A nanobody against a secreted glycoprotein from Haloquadratum walsbyi

The starting design was a 116-residue nanobody that sat across the beta strands of its target, a secreted glycoprotein from Haloquadratum walsbyi. All the structures and binding outcomes here came from computation, and none was measured.

Target sequence: MNRRKFLAAIGFFSLGGCSSSSEQELLIDSDFFVINSCDTVVQGSVRIKDENGGTIDQEGFLVDSGETSIFTARLQDTEEIIITVDLDHPEETTYDQTEIPAHSEEYEIDIHSDGIDVEWTDY

Starting nanobody: QVQLVESGGGLVRTGGSLRLSCAASGSTFGLYNFKWYRQAPGLQREWIATILFLGNPFYASSVEGRFTGSRENEETVYLYLNNLEPEDTAVYYCEVRELRTNETYWGQGTQVTVSS

Predicted complex (target, then binder):
Amino acid sequence: MNRRKFLAAIGFFSLGGCSSSSEQELLIDSDFFVINSCDTVVQGSVRIKDENGGTIDQEGFLVDSGETSIFTARLQDTEEIIITVDLDHPEETTYDQTEIPAHSEEYEIDIHSDGIDVEWTDY
Amino acid sequence: QVQLVESGGGLVRTGGSLRLSCAASGSTFGLYNFKWYRQAPGLQREWIATILFLGNPFYASSVEGRFTGSRENEETVYLYLNNLEPEDTAVYYCEVRELRTNETYWGQGTQVTVSS
């Protein structure tokens, strides 16, 4: 069983019906994989921002060397996102990657000792 | 296995304040990030706040300056809703993610209704 659940399939709906003019299928969550490619534990947070710099979501992580953490976030009706990684350990620093399309269901955030690489599944 | 209980919702007048709480039960050993979401009728669910396991809070721009998140302890967080407006009417949900297992859990929601 996935550690994350799609809310469209879970009874969190307080909406009056399944056939509203706003399609419920548009509420699909995207998975974000935080991959630690460093040789030490990494701790910090991921900020997901829309193309105007507004924060859509923020999630903390604590990931051992060579391991992966996952979280889900619902991307807003936006064309692109900015992914910001704020590290607290091994050192306090911030990395950004811009111009990331907002239409993927899966994003990989690979954390290196001197930066990040973000990749996504094309659709 | 973790269960979340939200509480503190209710009916308030415009300009009023509420304090929501979210408490985890069934496990006391997790490293938890807490998130608050809300969903108004006919709208998509909206992320509004994250409270990191070290206690640092972060907010969506739509509520920054009016809402304040805090962590009381490892299993309990609060969300203070100030200067409430009718547009804040929604069911407010708490989500927790246990950082070592990546398990996520959702509460049942608590209704906030702001009357003009």

Numbering runs sequentially along each chain, not by an antibody scheme. The interface centred on the target stretch from T55 to G60. Binder K35 formed salt bridges with target D57 and E59, and binder R97 also paired with E59. Binder W47 lay over target T55 to Q58, while binder T50 hydrogen-bonded to the backbone of that Q58. To one side, CDR3 reached target S69 and I70.

The first candidate swapped N to Q at position 102 and T to N at position 104, both in CDR3. N102 had hydrogen-bonded to target S69 and the I70 backbone, while T104 only grazed target R3. Computationally, this binder compared unfavorably with the start, which remained the working design. It found no reliable placement, so there were no contacts to explain the loss.

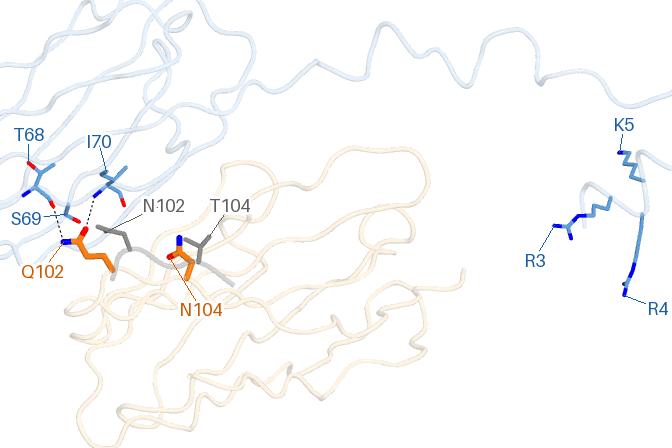
The swaps N to Q at 102 and T to N at 104, with old side chains gray, new ones orange, and target R3, R4, K5, T68, S69 and I70 blue. Throughout, dashed lines are the polar contacts of just the one model drawn; the text goes by what most predictions agree on, which may be fewer bonds.

The next paired N to Q at position 102 with L to N at position 54, where the CDR2 leucine had brushed target Q43. Carrying these, the nanobody was predicted to bind more strongly, and both were kept. Q102 bonded to and rested against target S69, and N54 lay at the fringe of target D88. Replacing a peripheral leucine with a polar group may have helped, but neither swap was tested alone.

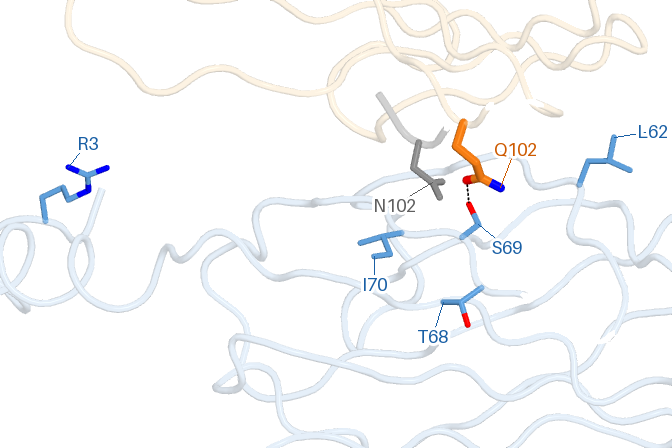
N to Q at 102, beside target R3, L62, T68, S69 and I70.

Then came K to A at position 35 and Q to Y at position 102, replacing the partner of target D57 and E59 and the partner of target S69. With these swaps, the complex was expected to be far less stable, and they were dropped. No convincing binding mode emerged. Taking a positive charge away from two carboxylates was a likely cause, though the bulky tyrosine may have contributed.

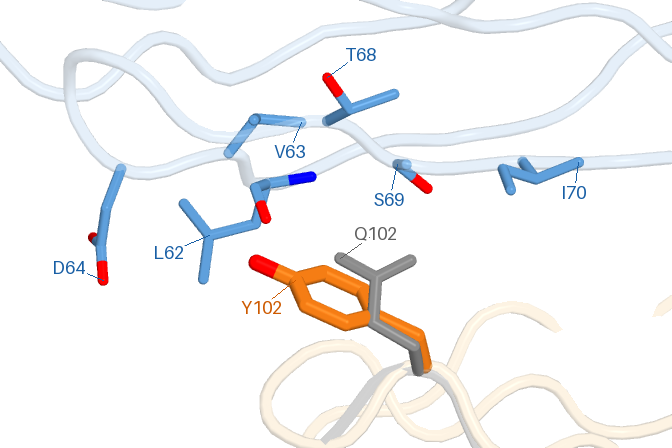
Q to Y at 102, overlaid on the earlier pose, with target L62, V63, D64, T68, S69 and I70.

Swapping Q to G at position 102 addressed the contact with target S69 by itself. In the model, this candidate bound less well than the working design, so Q102 stayed. Glycine made no lasting contact, and binder T50, F58 and L99 each lost some packing. The glutamine probably helped seat more than its own corner of the interface.

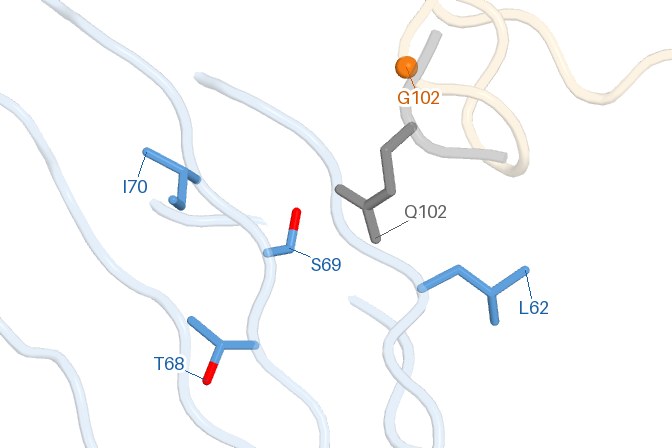
Q to G at 102, near target L62, T68, S69 and I70.

Also in CDR3, L to I at position 99 changed a residue that leaned on target L62. This was predicted to be a weaker binder and was set aside. Isoleucine still met L62, and new salt bridges formed elsewhere, but binder L52 and F58 came away from target S45 and R47, respectively. Branching nearer the backbone may have altered how the nanobody sat.

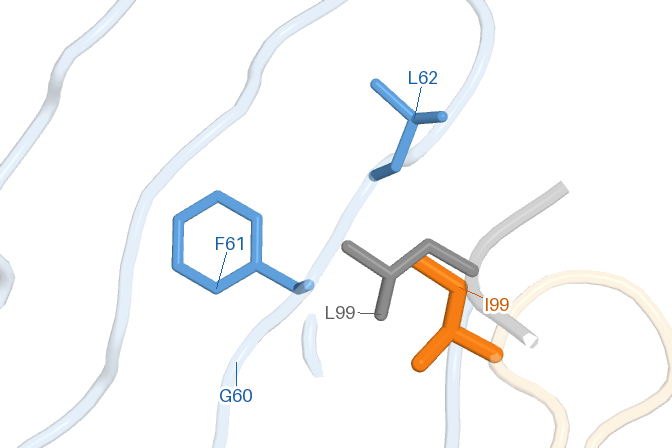
L to I at 99, with target G60, F61 and L62.

Another candidate combined F to Y at position 58 with R to L at position 97. F58 had lain against target R47 and Q58, while R97 engaged target E59 and the I70 backbone. The modelled complex became less stable, and the pair was rejected. Y58 touched only target Q58, L97 met target E59 without a salt bridge, and binder Q102 lost its bond to target S69. Putting hydrocarbon beside a carboxylate seemed the likelier problem.

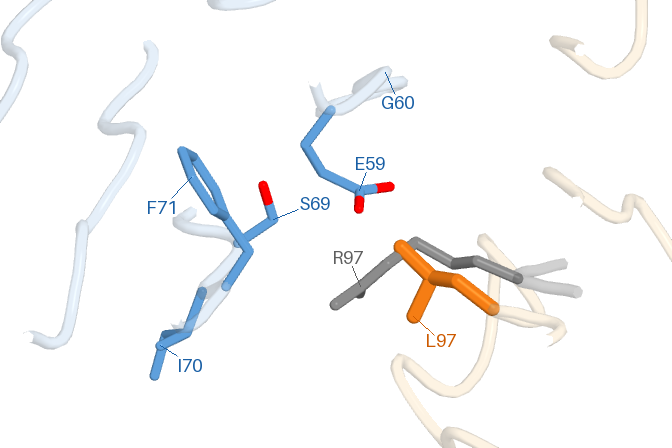
R to L at 97, among target E59, G60, S69, I70 and F71.

In CDR1, Y to L at position 32 replaced a residue with no consistent target contact. Computed binding compared favorably with the working design, and L32 was carried forward. The leucine made no consistent contact either, so the interface did not explain the gain.

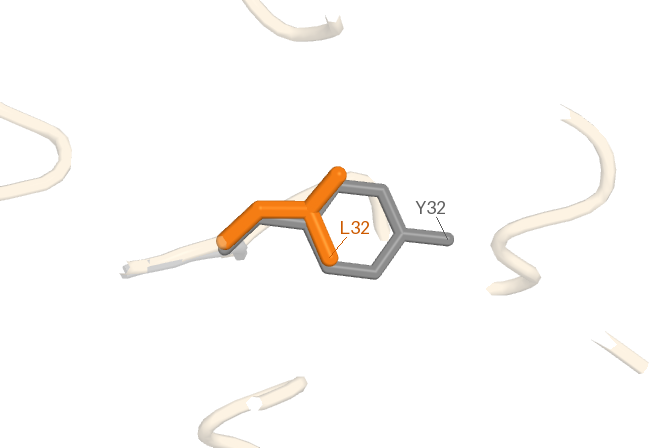
Y to L at 32, with no target residue near enough to draw.

Next was T to Y at position 50, where the CDR2 threonine nestled against target Q58 and bonded to its backbone. The prediction was a much weaker binder, so T50 stayed. The candidate could not be placed with confidence. An aromatic ring was probably too large for a site so close to the target strand.

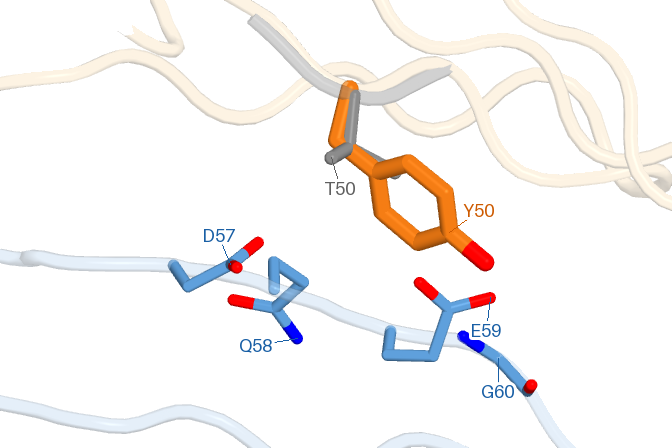
T to Y at 50, overlaid on the earlier pose, with target D57, Q58, E59 and G60.

The swap of L to I at position 99, against target L62, then recurred with binder L32 in place. The complex was expected to be far less stable than the working design's, and L99 was retained. Isoleucine kept the L62 contact, binder R97 reached target F71, and binder Q102 gained bonds to the backbone of target T68 and I70. These added contacts did not account for the loss.

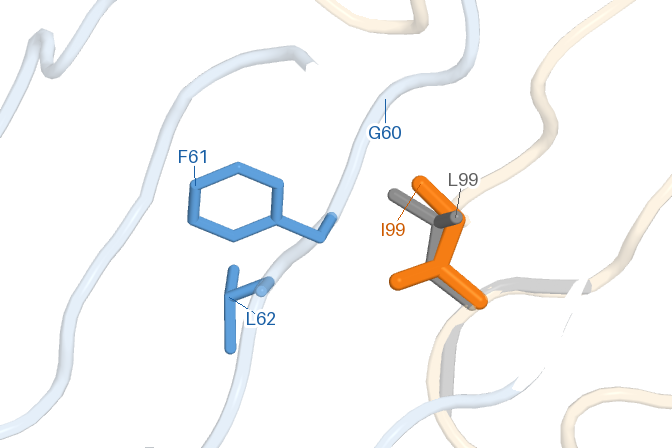
L to I at 99, with the old binder overlaid on the new pose beside target G60, F61 and L62.

One residue along, R to F at position 100 replaced an arginine that lay on target L62 and paired with target D64. Computationally, this binder fared worse than the working design and was not kept. Phenylalanine preserved the packing on L62 but offered D64 no charge, which may have been the cost.

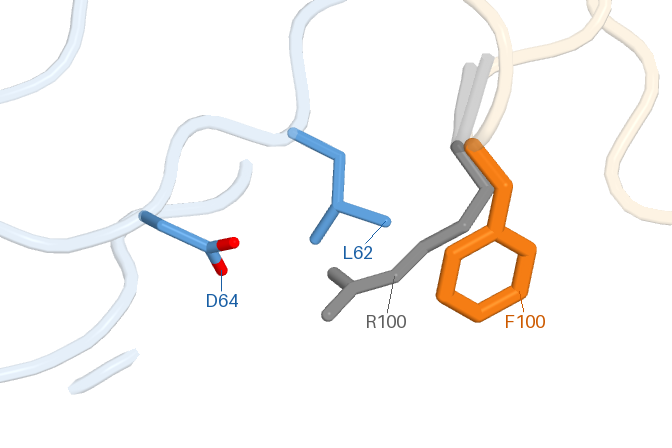
R to F at 100, beside target L62 and D64.

The next candidate carried only F to Y at position 58, the ring resting on target R47 and Q58. It was predicted to bind more strongly and became the working design. Tyrosine kept both contacts, and binder Q44 gained a bond to the backbone of target L27, though the local contacts gave no clear reason for the gain. The result pointed to leucine at 97 as the liability in the earlier pairing.

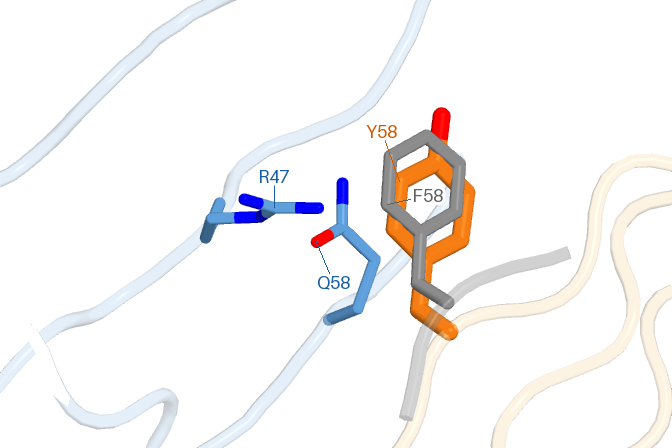
F to Y at 58, against target R47 and Q58.

Two CDR3 swaps followed, R to Y at position 97 and R to N at position 100. R97 had linked target E59, S69 and the I70 backbone, and R100 lay along target L62. With both replaced, the modelled complex was much less stable, and the arginines stayed. There was no dependable pose to inspect, but shedding two positive charges beside an acidic surface was a plausible cause.

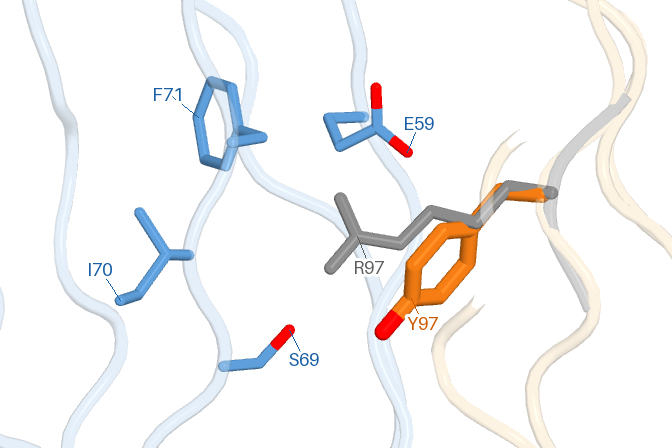
R to Y at 97, overlaid on the earlier pose, with target E59, S69, I70 and F71.

In CDR2, L to F at position 52 came with Y to F at position 58. L52 had touched target S45, and Y58 target R47 and Q58. Computed binding fell far below the working design's, with no settled placement, and the pair was discarded. Since earlier designs had docked with F58, suspicion fell on the added bulk at 52.

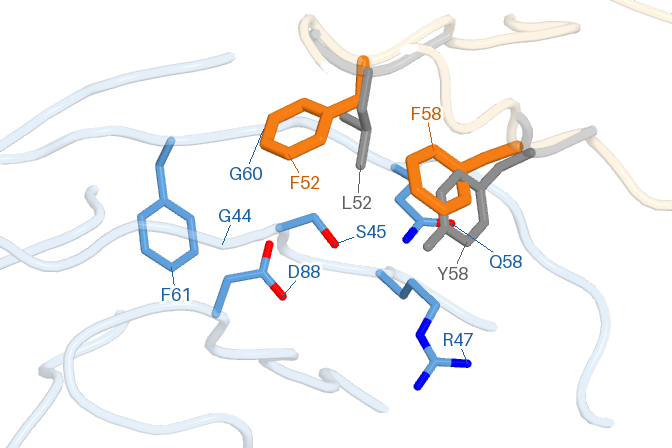
L to F at 52 and Y to F at 58, with target G44, S45, R47, Q58, G60, F61 and D88.

Another candidate joined R to Y at position 97 with R to M at position 100, again changing the partners of target E59, S69, I70 and L62. It was predicted to be a far weaker binder and was dropped. Its position on the target was uncertain. Methionine could in principle have preserved the packing on L62, so the lost charges or the ring at 97 were likelier causes.

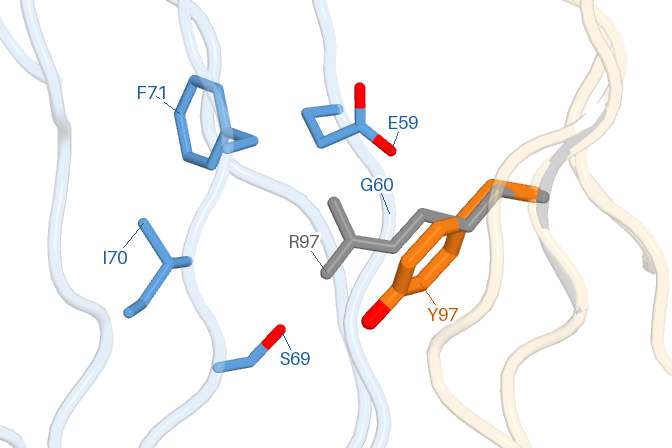
R to Y at 97, overlaid on the earlier pose, with target E59, G60, S69, I70 and F71.

Swapping T to I at position 50 revisited the residue bonded to the backbone of target Q58. The complex was expected to be less stable, so threonine remained. Isoleucine fitted against target Q58 and E59 but could not make that bond, and binder Q44, R45 and L52 each lost an interaction. The site appeared to prefer a small side chain with a hydroxyl.

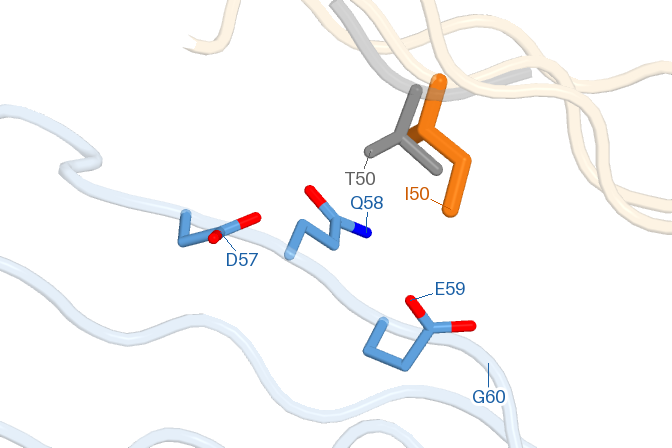
T to I at 50, beside target D57, Q58, E59 and G60.

Then Y to L at position 58 was combined with T to S at position 104. Y58 had covered target R47 and Q58, while T104 had no regular partner. Computationally, this candidate bound better than the working design, and both swaps were adopted. L58 kept those contacts and added target T55, binder L52 reached target Q58, and binder N54 bonded to target D88. S104 made no lasting contact. A closer CDR2 fit was plausible, although the swaps were not separated.

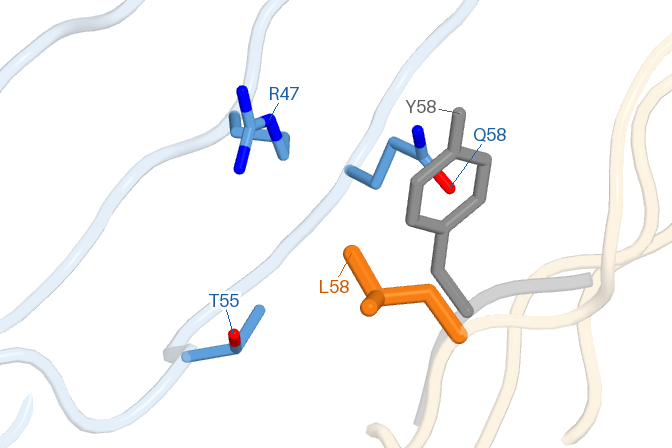
Y to L at 58, with target R47, T55 and Q58.

A further candidate swapped L to Y at position 58 and R to D at position 97. L58 had touched target R47, T55 and Q58, and R97 held target E59, S69 and I70. The prediction was a much weaker binder, and neither swap was kept. The nanobody shifted, Y58 missed target T55, and the bonds to target D88 and S69 disappeared. D97 sat close to target E59, so repulsion in place of a salt bridge probably did much of the damage.

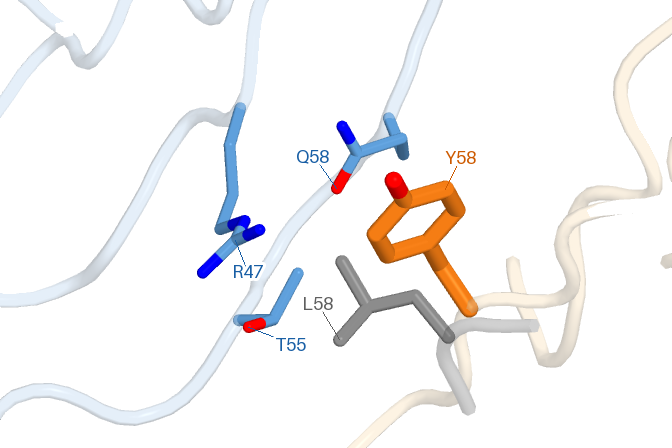
L to Y at 58, with target R47, T55 and Q58.

The best design overall differed from the start by L32, N54, L58, Q102 and S104. It was predicted to bind far better, with a confidently modelled interface.

Final nanobody: QVQLVESGGGLVRTGGSLRLSCAASGSTFGLLNFKWYRQAPGLQREWIATILFNGNPLYASSVEGRFTGSRENEETVYLYLNNLEPEDTAVYYCEVRELRTQESYWGQGTQVTVSS

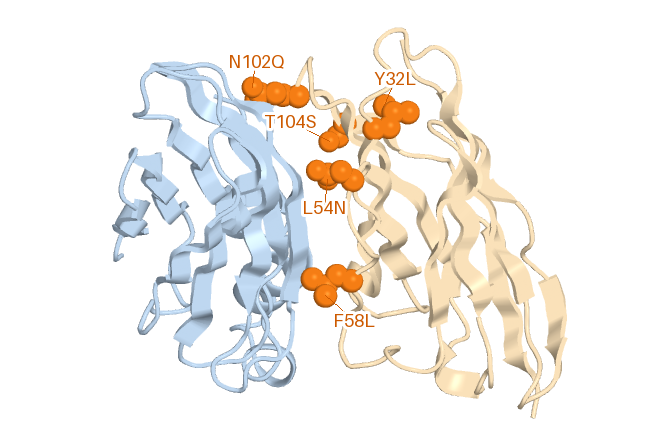
The final complex, with the target pale blue, the binder pale orange and side chains that differ from the start as orange spheres.

Taken together, the predictions favored a binder that met the target's acidic strand with positive charge, K35 against target D57 and E59, and R97 against E59. Every candidate replacing either had weaker predicted binding, though each carried a second swap. The predictions also favored hydrogen-bonding side chains, with a small threonine at 50 for the backbone of target Q58 and glutamine at 102 for target S69. Binder N54 supplied a polar partner for target D88.

Around that polar core, the favored packing came from binder W47 over target T55 to D57, leucines at 52 and 58 around target Q58, and binder L99 and R100 on target L62. Leucine was also preferred to tyrosine at 32, without a steady contact. The changes to avoid were neutral or acidic residues at 97, losing the charge at 35 or 100, a larger side chain at 50 and probably at 52, isoleucine at 99, and glycine at 102.